Recombinase family proteins cut and rejoin DNA, and the target here is one such protein from the Terrabacteria group, possibly a single domain of it. The binder is a nanobody, a small antibody domain that reaches its target mainly through three loops, CDR1 to CDR3. The structures and outcomes below all come from computation; none was measured in an experiment.

Target sequence: MKLSDWARKQGVSYLTAWRWFKAGKLPVPARQLPSGTILVEEPRAQGRTVLYTRVSGPHQKADLERQVERLLAWAKAQGLGDYQVVAEVGSASRRRGKLLALLRDPDVARIVVLRKEALTAFAWPLLEAALQGCGRRLEVLE
Starting nanobody: QVQLQESGGGLVQPGGSLRLSCAASGTILGDRVMGWYRQAPGKERELVASILFRGKKNYAESVEGRFTISRDNVKNTLYLQMNSLKPEDTAMYYCRDLTTNSWGQGTQVTVSS

Folding the sequences together gives this model.
Amino acid sequence: MKLSDWARKQGVSYLTAWRWFKAGKLPVPARQLPSGTILVEEPRAQGRTVLYTRVSGPHQKADLERQVERLLAWAKAQGLGDYQVVAEVGSASRRRGKLLALLRDPDVARIVVLRKEALTAFAWPLLEAALQGCGRRLEVLE
Amino acid sequence: QVQLQESGGGLVQPGGSLRLSCAASGTILGDRVMGWYRQAPGKERELVASILFRGKKNYAESVEGRFTISRDNVKNTLYLQMNSLKPEDTAMYYCRDLTTNSWGQGTQVTVSS
């Protein structure tokens, strides 16, 4: 969103928001494009929760289904009524298209997994930092 | 994106039955987590039934034993068989693909004498 649109939404003048940007005091992440336009990444106070799980190959689909059930049980216990379920098979073909689609979707505010390995085996700190920079949350249940 | 269209709603007497259908654009219902939701007047939408990609089914306590979710992967259609209908089952019923976060437009079910 443009800084001008963000300023209007916050009830401050554009000049005030610009001063905060230049002083490094803007309460949201922002960057300036080569055109001079300032874009703001607003934290996702609202947005869709995604329950995500993955197995490595098609032979593990029974386990994948059990993981989805555990995530659904958690969502029911939390009183969540609005969420999306994404179950992915990331075999040797390495089809991570569902995860990539979630990461690209601006309406996804929170990704919930049973274990860190559902998202990555070794890059968890990097992935968590990148998502926090977009105002998104990662949540591990187990 | 999947397009979902419900049908089969209507007016029915208590104790009656209806079968709701949800036609989907595309051929991928079999690998999706699908569900039926309902929304009574003045209430929030609630999950009534879900079917997982291997066919495992889950039901809200209020409908267990009376409703059956199923799907036909050849016809790309999700079903909700509703038996022993009660006035409290009156609601707008929605088909949902929980995998893609897609909703149908809804079909009205009214259970009234």

Residues are numbered sequentially along each chain. The site poses a mixed chemical problem. On one side, a target helix presents acidic E65 and E69 alongside greasy V68 and L72, with basic K61 and K76 towards its ends. On the other, a loop and strand offer G81, acidic D82, aromatic Y83, Q84 and V85, with basic R48 nearby. A binder must cover the greasy patches while matching charges that change sign over short distances.

The starting nanobody divided the work. In CDR2, L52 and F53 lay on the helix, the backbone of R54 hydrogen-bonded to E65, and K56 formed a salt bridge with E69. In CDR3, R96 paired with D82, while L98 covered Y83 and V85. Each mutant below is compared with the incumbent, the best design up to that point.

**Mutant 1: R54P and N58R**

The substitutions R54P and N58R, both in CDR2, gave a mutant predicted to bind far more weakly, so the starting design remained the incumbent. R54 had rested against the target's K61, A62 and E65, and its backbone had hydrogen-bonded to E65. N58 had only grazed E69. With P54 and R58 in place, the model found no reliable binding arrangement. One plausible reason is that P54 gave up a positive charge beside acidic E65, though the pair does not show which substitution did the harm.

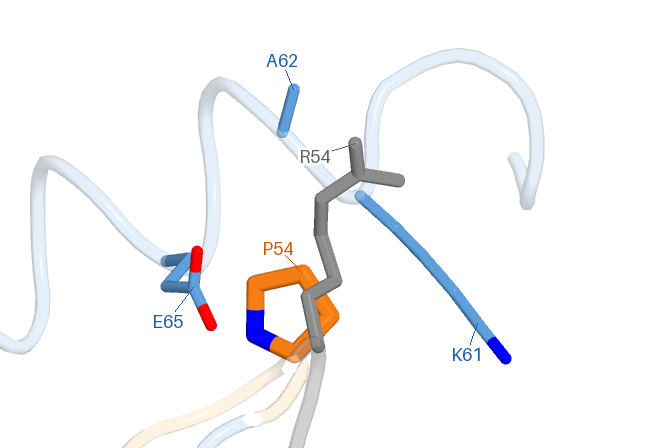
R54P drawn on the earlier design's pose, with the old side chain in gray, the new one in orange, and target residues K61, A62 and E65 in blue. The close-ups each come from a single predicted structure, whose polar contacts are dashed; a bond that most other predictions lack is treated as absent in the text.

**Mutant 2: V33A and R54D**

V33A in CDR1 and R54D in CDR2 were tested together, and predicted affinity fell sharply; the incumbent stayed. V33 had made slight contact with the target's V85, and R54 had the contacts with K61, A62 and E65 described above. Neither new residue could be placed with confidence. D54 would probably have put a negative charge near E65, where like charges repel. The smaller A33 may also have contributed.

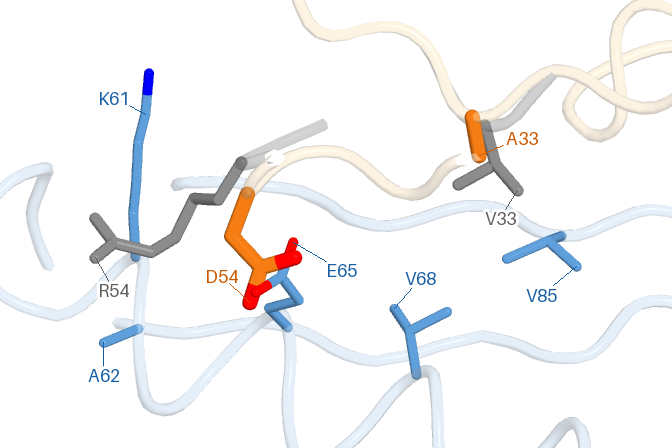
V33A and R54D drawn on the earlier design's pose, near target residues K61, A62, E65, V68 and V85.

**Mutant 3: F53L and R96E**

F53L in CDR2 and R96E in CDR3 made a mutant that badly underperformed the incumbent in silico, and it was set aside. F53 had covered K61, L64 and E65 on the target helix. R96 had formed a salt bridge with D82, and its side chain had hydrogen-bonded to the backbone of Y83. The modelled interface was lost. The charge reversal at position 96 offers a likely reason, since E96 would face acidic D82, but the effect of F53L was not isolated.

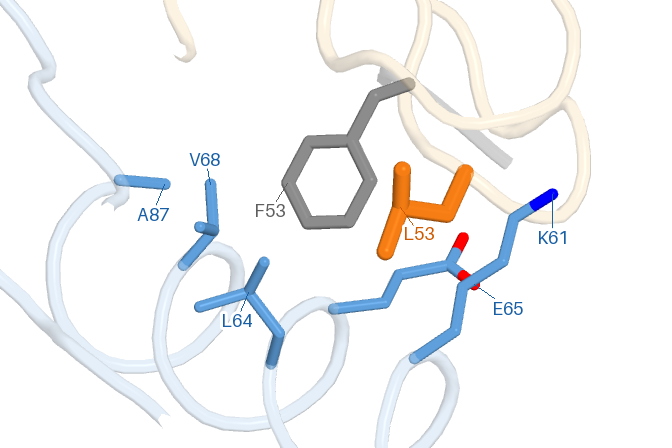
F53L beside target residues K61, L64, E65, V68 and A87.

**Mutant 4: L52Y and L98T**

L52Y in CDR2 and L98T in CDR3 were together expected to hurt binding badly, and the incumbent was kept. L52 had lain against the target's E65, V68 and E69. L98 had covered Y83 and V85, with a hydrogen bond between its backbone and that of V85. No dependable pose emerged for the mutant. T98 is smaller and more polar than leucine, so it may have covered Y83 and V85 less well, but this pair alone could not clear L52Y of blame.

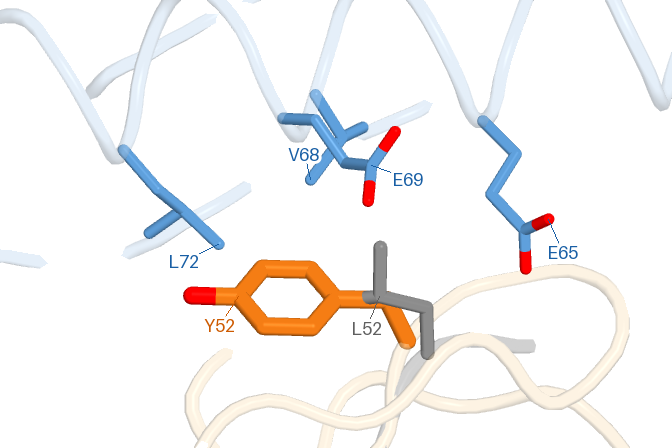
L52Y drawn on the earlier design's pose, near target residues E65, V68, E69 and L72.

**Mutant 5: L52Y and G55R**

L52Y returned, now with G55R, also in CDR2, and this mutant was predicted to bind better than the incumbent, which it replaced. Y52 contacted E69 and L72 on the target helix, where L52 had touched E65, V68 and E69. G55 had only brushed E65, and R55 made no lasting contact of its own. Elsewhere, V33 settled on V85, L47 touched G81, and the side chain of Y37 hydrogen-bonded to the backbone of G81. In exchange, R54 lost its backbone bond to E65. Tyrosine's large aromatic ring, which also carries a polar group, may suit a surface that mixes greasy and charged residues. The gain still belongs to the pair.

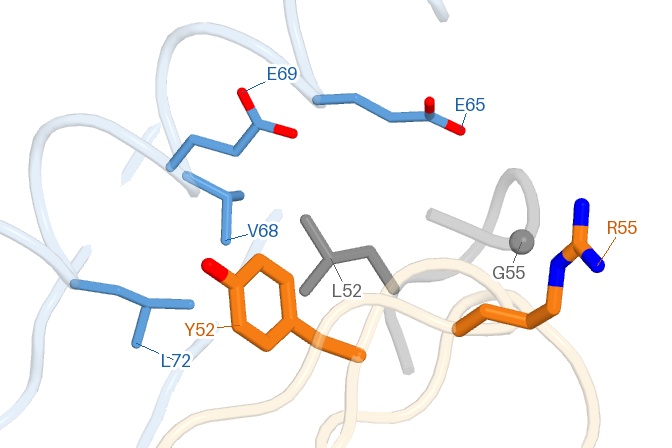
L52Y and G55R facing target residues E65, V68, E69 and L72.

**Mutant 6: K56V and Y59V**

K56V and Y59V, both in CDR2, produced a mutant that outperformed the incumbent in silico and took its place. The result came despite a visible loss: K56 had formed a salt bridge with the target's E69, and V56 made no steady contact. Y59 had only grazed K76, and V59 did not hold on to it. Meanwhile Y52 spread onto E65 and V68, and V33 reached L72. The wider reach of Y52 may have outweighed the missing salt bridge, but the contacts do not show why these two valines would bring it about.

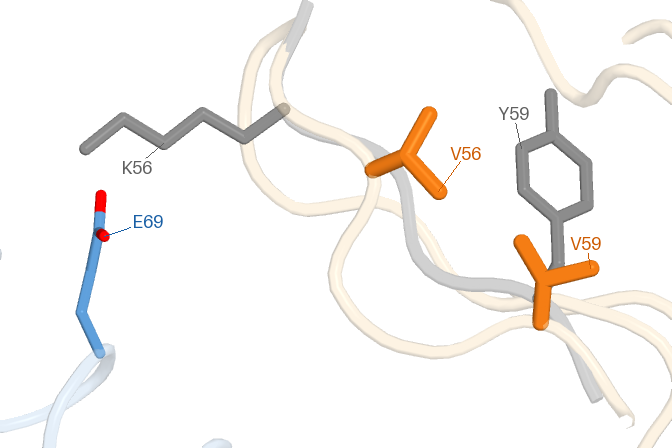
K56V and Y59V near target residue E69.

**Mutant 7: S50A and R96L**

With S50A in CDR2 and R96L in CDR3, predicted affinity dropped steeply, and the incumbent was retained. S50 had made only a faint contact with the target's Y83. R96 was still paired with D82 and hydrogen-bonded through its side chain to the Y83 backbone. The mutant yielded no trustworthy pose. L96 carries no charge and cannot form a salt bridge with D82, which probably mattered, although S50A was changed at the same time.

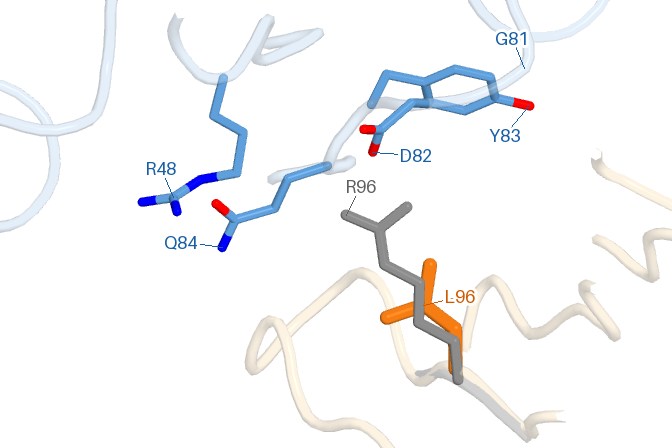
R96L drawn on the earlier design's pose, near target residues R48, G81, D82, Y83 and Q84.

**Mutant 8: Y52F and N58H**

Y52F and N58H, both in CDR2, gave a mutant predicted to bind much worse than the incumbent, which stood. Here the model still showed an interface. Y52 had touched the target's E65, V68, E69 and L72; F52 kept E65 and V68 but exchanged E69 and L72 for L64 and A87. N58 had rested on K76, and H58 only skimmed it. Phenylalanine keeps the aromatic ring but lacks tyrosine's polar hydroxyl, which may be why it moved towards greasier neighbors. The share due to N58H is unknown.

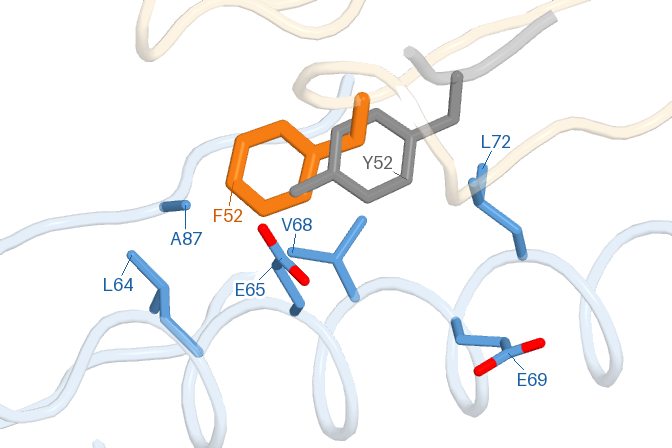
Y52F among target residues L64, E65, V68, E69, L72 and A87.

**Mutant 9: R96E and T99Y**

R96E and T99Y, both in CDR3, were expected to be strongly damaging, and the incumbent did not change. R96 had its salt bridge with the target's D82, while the backbone of T99 hydrogen-bonded to Q84. Neither contact could be modelled reliably in the mutant. As before, E96 would set one acid against another at D82. The much bulkier Y99 may have added to the trouble.

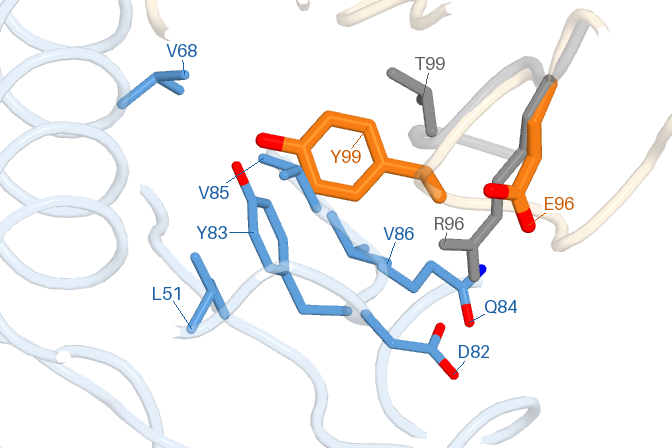
R96E and T99Y drawn on the earlier design's pose, near target residues L51, V68, D82, Y83, Q84, V85 and V86.

**Mutant 10: N58S and L98K**

N58S in CDR2 and L98K in CDR3 together gave a mutant that fell far behind the incumbent in silico. S58 only just reached the target's K76, on which N58 had rested. K98 kept the contact with Y83 and the backbone bond to V85, and even gained a hydrogen bond to Y83. The contacts therefore account for little of such a large predicted loss. The smaller S58 may explain the weaker hold on K76, but perhaps not the whole result.

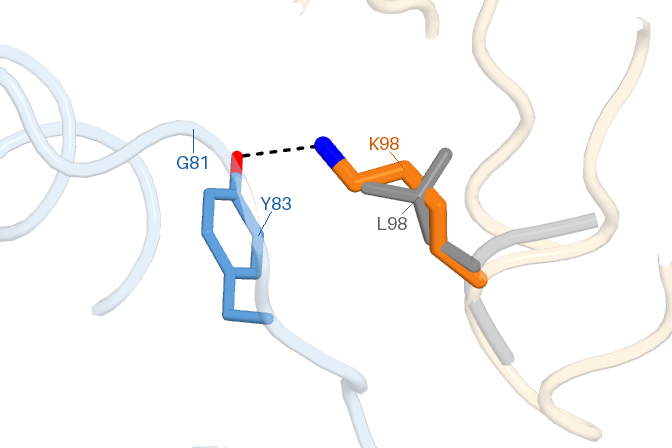
L98K beside target residues G81 and Y83.

**Mutant 11: L98I and N101R**

L98I and N101R, both in CDR3, lowered predicted affinity by a wide margin, leaving the incumbent in place. I98 looked sound on paper: it touched the target's Y83, Q84 and V85 and kept the backbone bond to V85. R101 still contacted R48 and Q84, as N101 had, but now held a positive charge close to basic R48. That repulsion is the likeliest reason visible in the contacts. The interface also lost the Y37 hydrogen bond to G81 and the contact between Y52 and L72.

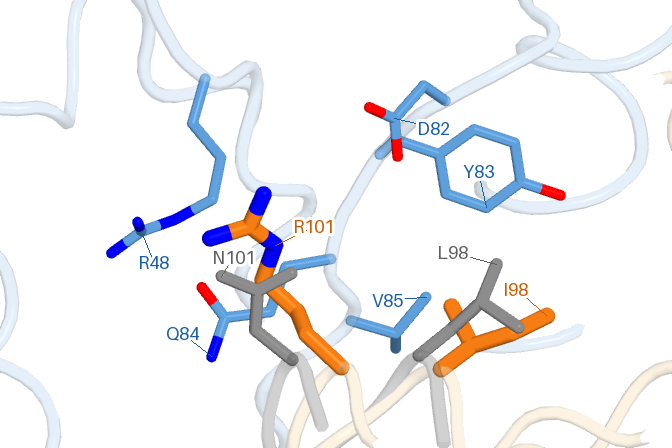
L98I and N101R near target residues R48, D82, Y83, Q84 and V85.

**Mutant 12: S50K and L98G**

S50K in CDR2 and L98G in CDR3 made a mutant predicted to bind far more weakly, and the incumbent held. S50 had barely met the target's Y83, whereas L98 had covered it. Once both had changed, the model no longer gave a convincing interface. Glycine has no side chain with which to cover Y83, a probable part of the loss, though the added charge of K50 was not tested separately.

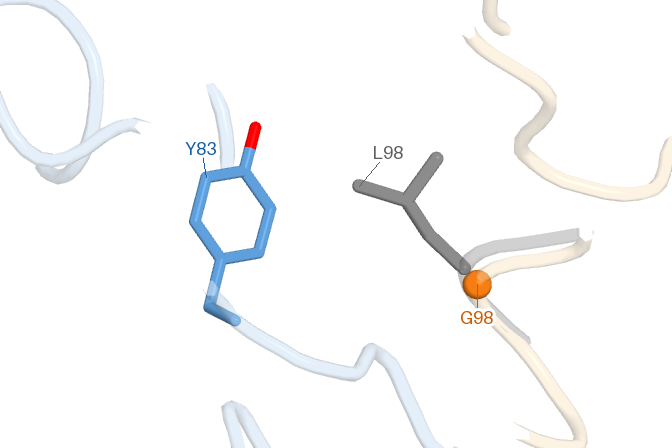
L98G drawn on the earlier design's pose, near target residue Y83.

**Mutant 13: Y52E and L98I**

Y52E in CDR2 was joined by L98I in CDR3, and the mutant was predicted to bind much worse than the incumbent, which was kept. Y52 had spanned the target's E65, V68, E69 and L72, and L98 had covered Y83. No pose could be trusted after the change. E52 would bring a negative charge to a patch that already holds two acids, a likely source of repulsion. L98I again came with another substitution, so its own effect stayed hidden.

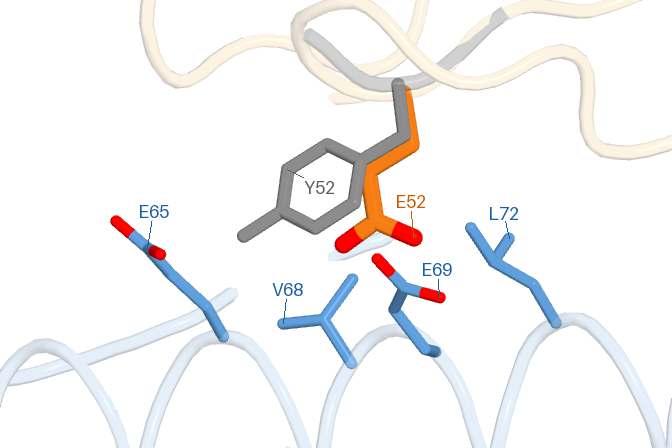
Y52E drawn on the earlier design's pose, near target residues E65, V68, E69 and L72.

**Mutant 14: K57A and N58D**

K57A and N58D, neighbors in CDR2, gave a mutant predicted to bind more tightly than the incumbent, and it became the new one. K57 had formed a salt bridge with the target's E69 and touched L72; A57 kept only the contact with L72. D58 rested on K76, as N58 had. The negative charge of D58 is a better match for basic K76, which may have more than repaid the lost salt bridge, but the two substitutions were never separated.

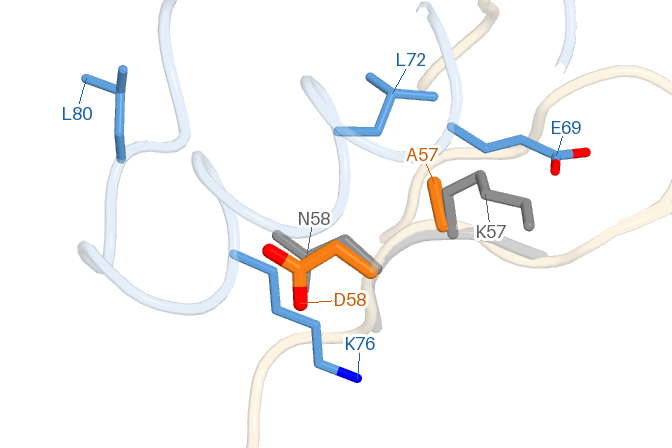
K57A and N58D near target residues E69, L72, K76 and L80.

**Mutant 15: D58Y and L98T**

D58Y in CDR2 and L98T in CDR3 sent predicted affinity down sharply, and the incumbent survived. D58 had rested on the target's K76. L98 had covered Y83 and kept its backbone bond to V85. The mutant's interface could not be modelled with confidence. Y58 lacks the negative charge that suited K76, which may have hurt, while L98T had also been present in an earlier failing pair.

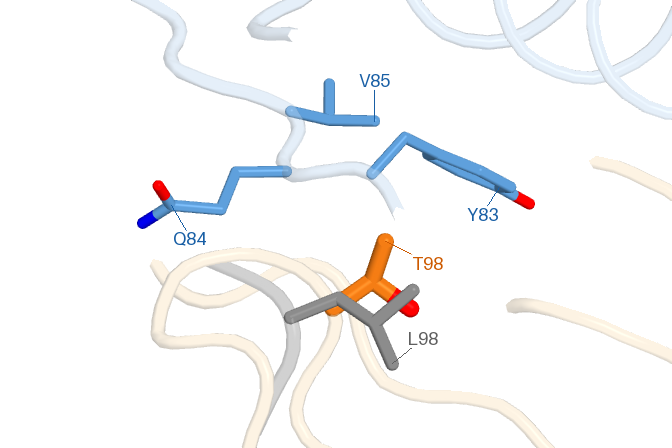
L98T near target residues Y83, Q84 and V85.

**Mutant 16: F53S and T99S**

F53S in CDR2 and T99S in CDR3 made a mutant that did far worse than the incumbent in silico. Locally, little seemed wrong: S53 stayed on the target's E65 and gained a hydrogen bond to it, while S99 kept its backbone bond to Q84 and added a side-chain bond to the backbone of V85. The binder as a whole, however, shifted. Y37 and L47 lost their contacts with G81, and V33 moved from L72 to V68. The loss of F53's large greasy surface may have loosened the original placement, though the contacts do not prove it.

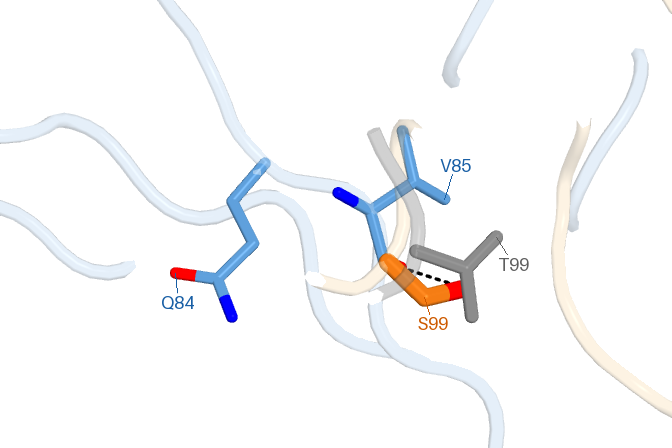
T99S near target residues Q84 and V85.

**The best design**

The incumbent from mutant 14 was the overall best, and it was predicted to bind far better than the starting nanobody. It carries L52Y, G55R, K56V, K57A, N58D and Y59V, all in CDR2. In its modelled interface, which is confident, R55 forms a salt bridge with the target's E69.

Final sequence: QVQLQESGGGLVQPGGSLRLSCAASGTILGDRVMGWYRQAPGKERELVASIYFRRVADVAESVEGRFTISRDNVKNTLYLQMNSLKPEDTAMYYCRDLTTNSWGQGTQVTVSS

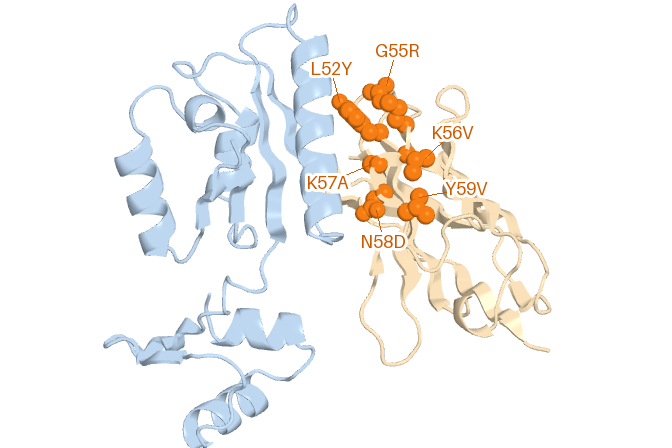
The whole final complex, with the target in pale blue, the binder in pale orange, and the side chains that differ from the start as orange spheres.

**What this target wants from a binder**

On the helix, the predictions favor a broad aromatic residue with a polar group at position 52. Y52 spans E65, V68, E69 and L72, and the pairs containing F52 or E52 both fell far behind. F53 is best left alone, since the pairs with L53 and S53 failed. V33 adds greasy contact with L72 and V85, and its one replacement, alanine, came in a failing pair.

Charge should be placed sparingly. In the best design, R55 answers E69 and D58 answers K76, while small nonpolar residues serve at 56, 57 and 59. At 58, the pairs with arginine, histidine, serine and tyrosine all lost, though each had a partner that may share the blame.

At the loop and strand, R96 looks essential: it pairs with D82, and every mutant with glutamate or leucine there failed. L98 tolerated none of the threonine, lysine, isoleucine or glycine pairs. Isoleucine's failures suggest that greasiness alone may not be enough, but no substitution there was tested alone. T99 and N101 are also safest unchanged, as is the contact that Y37 and L47 make with G81.

Above all, the predictions warn against acids facing E65, E69 or D82, and against added positive charge beside R48 or, less certainly, K76. They also show that a salt bridge can be given up when the surrounding contacts improve, and that good local contacts do not guarantee a good predicted result.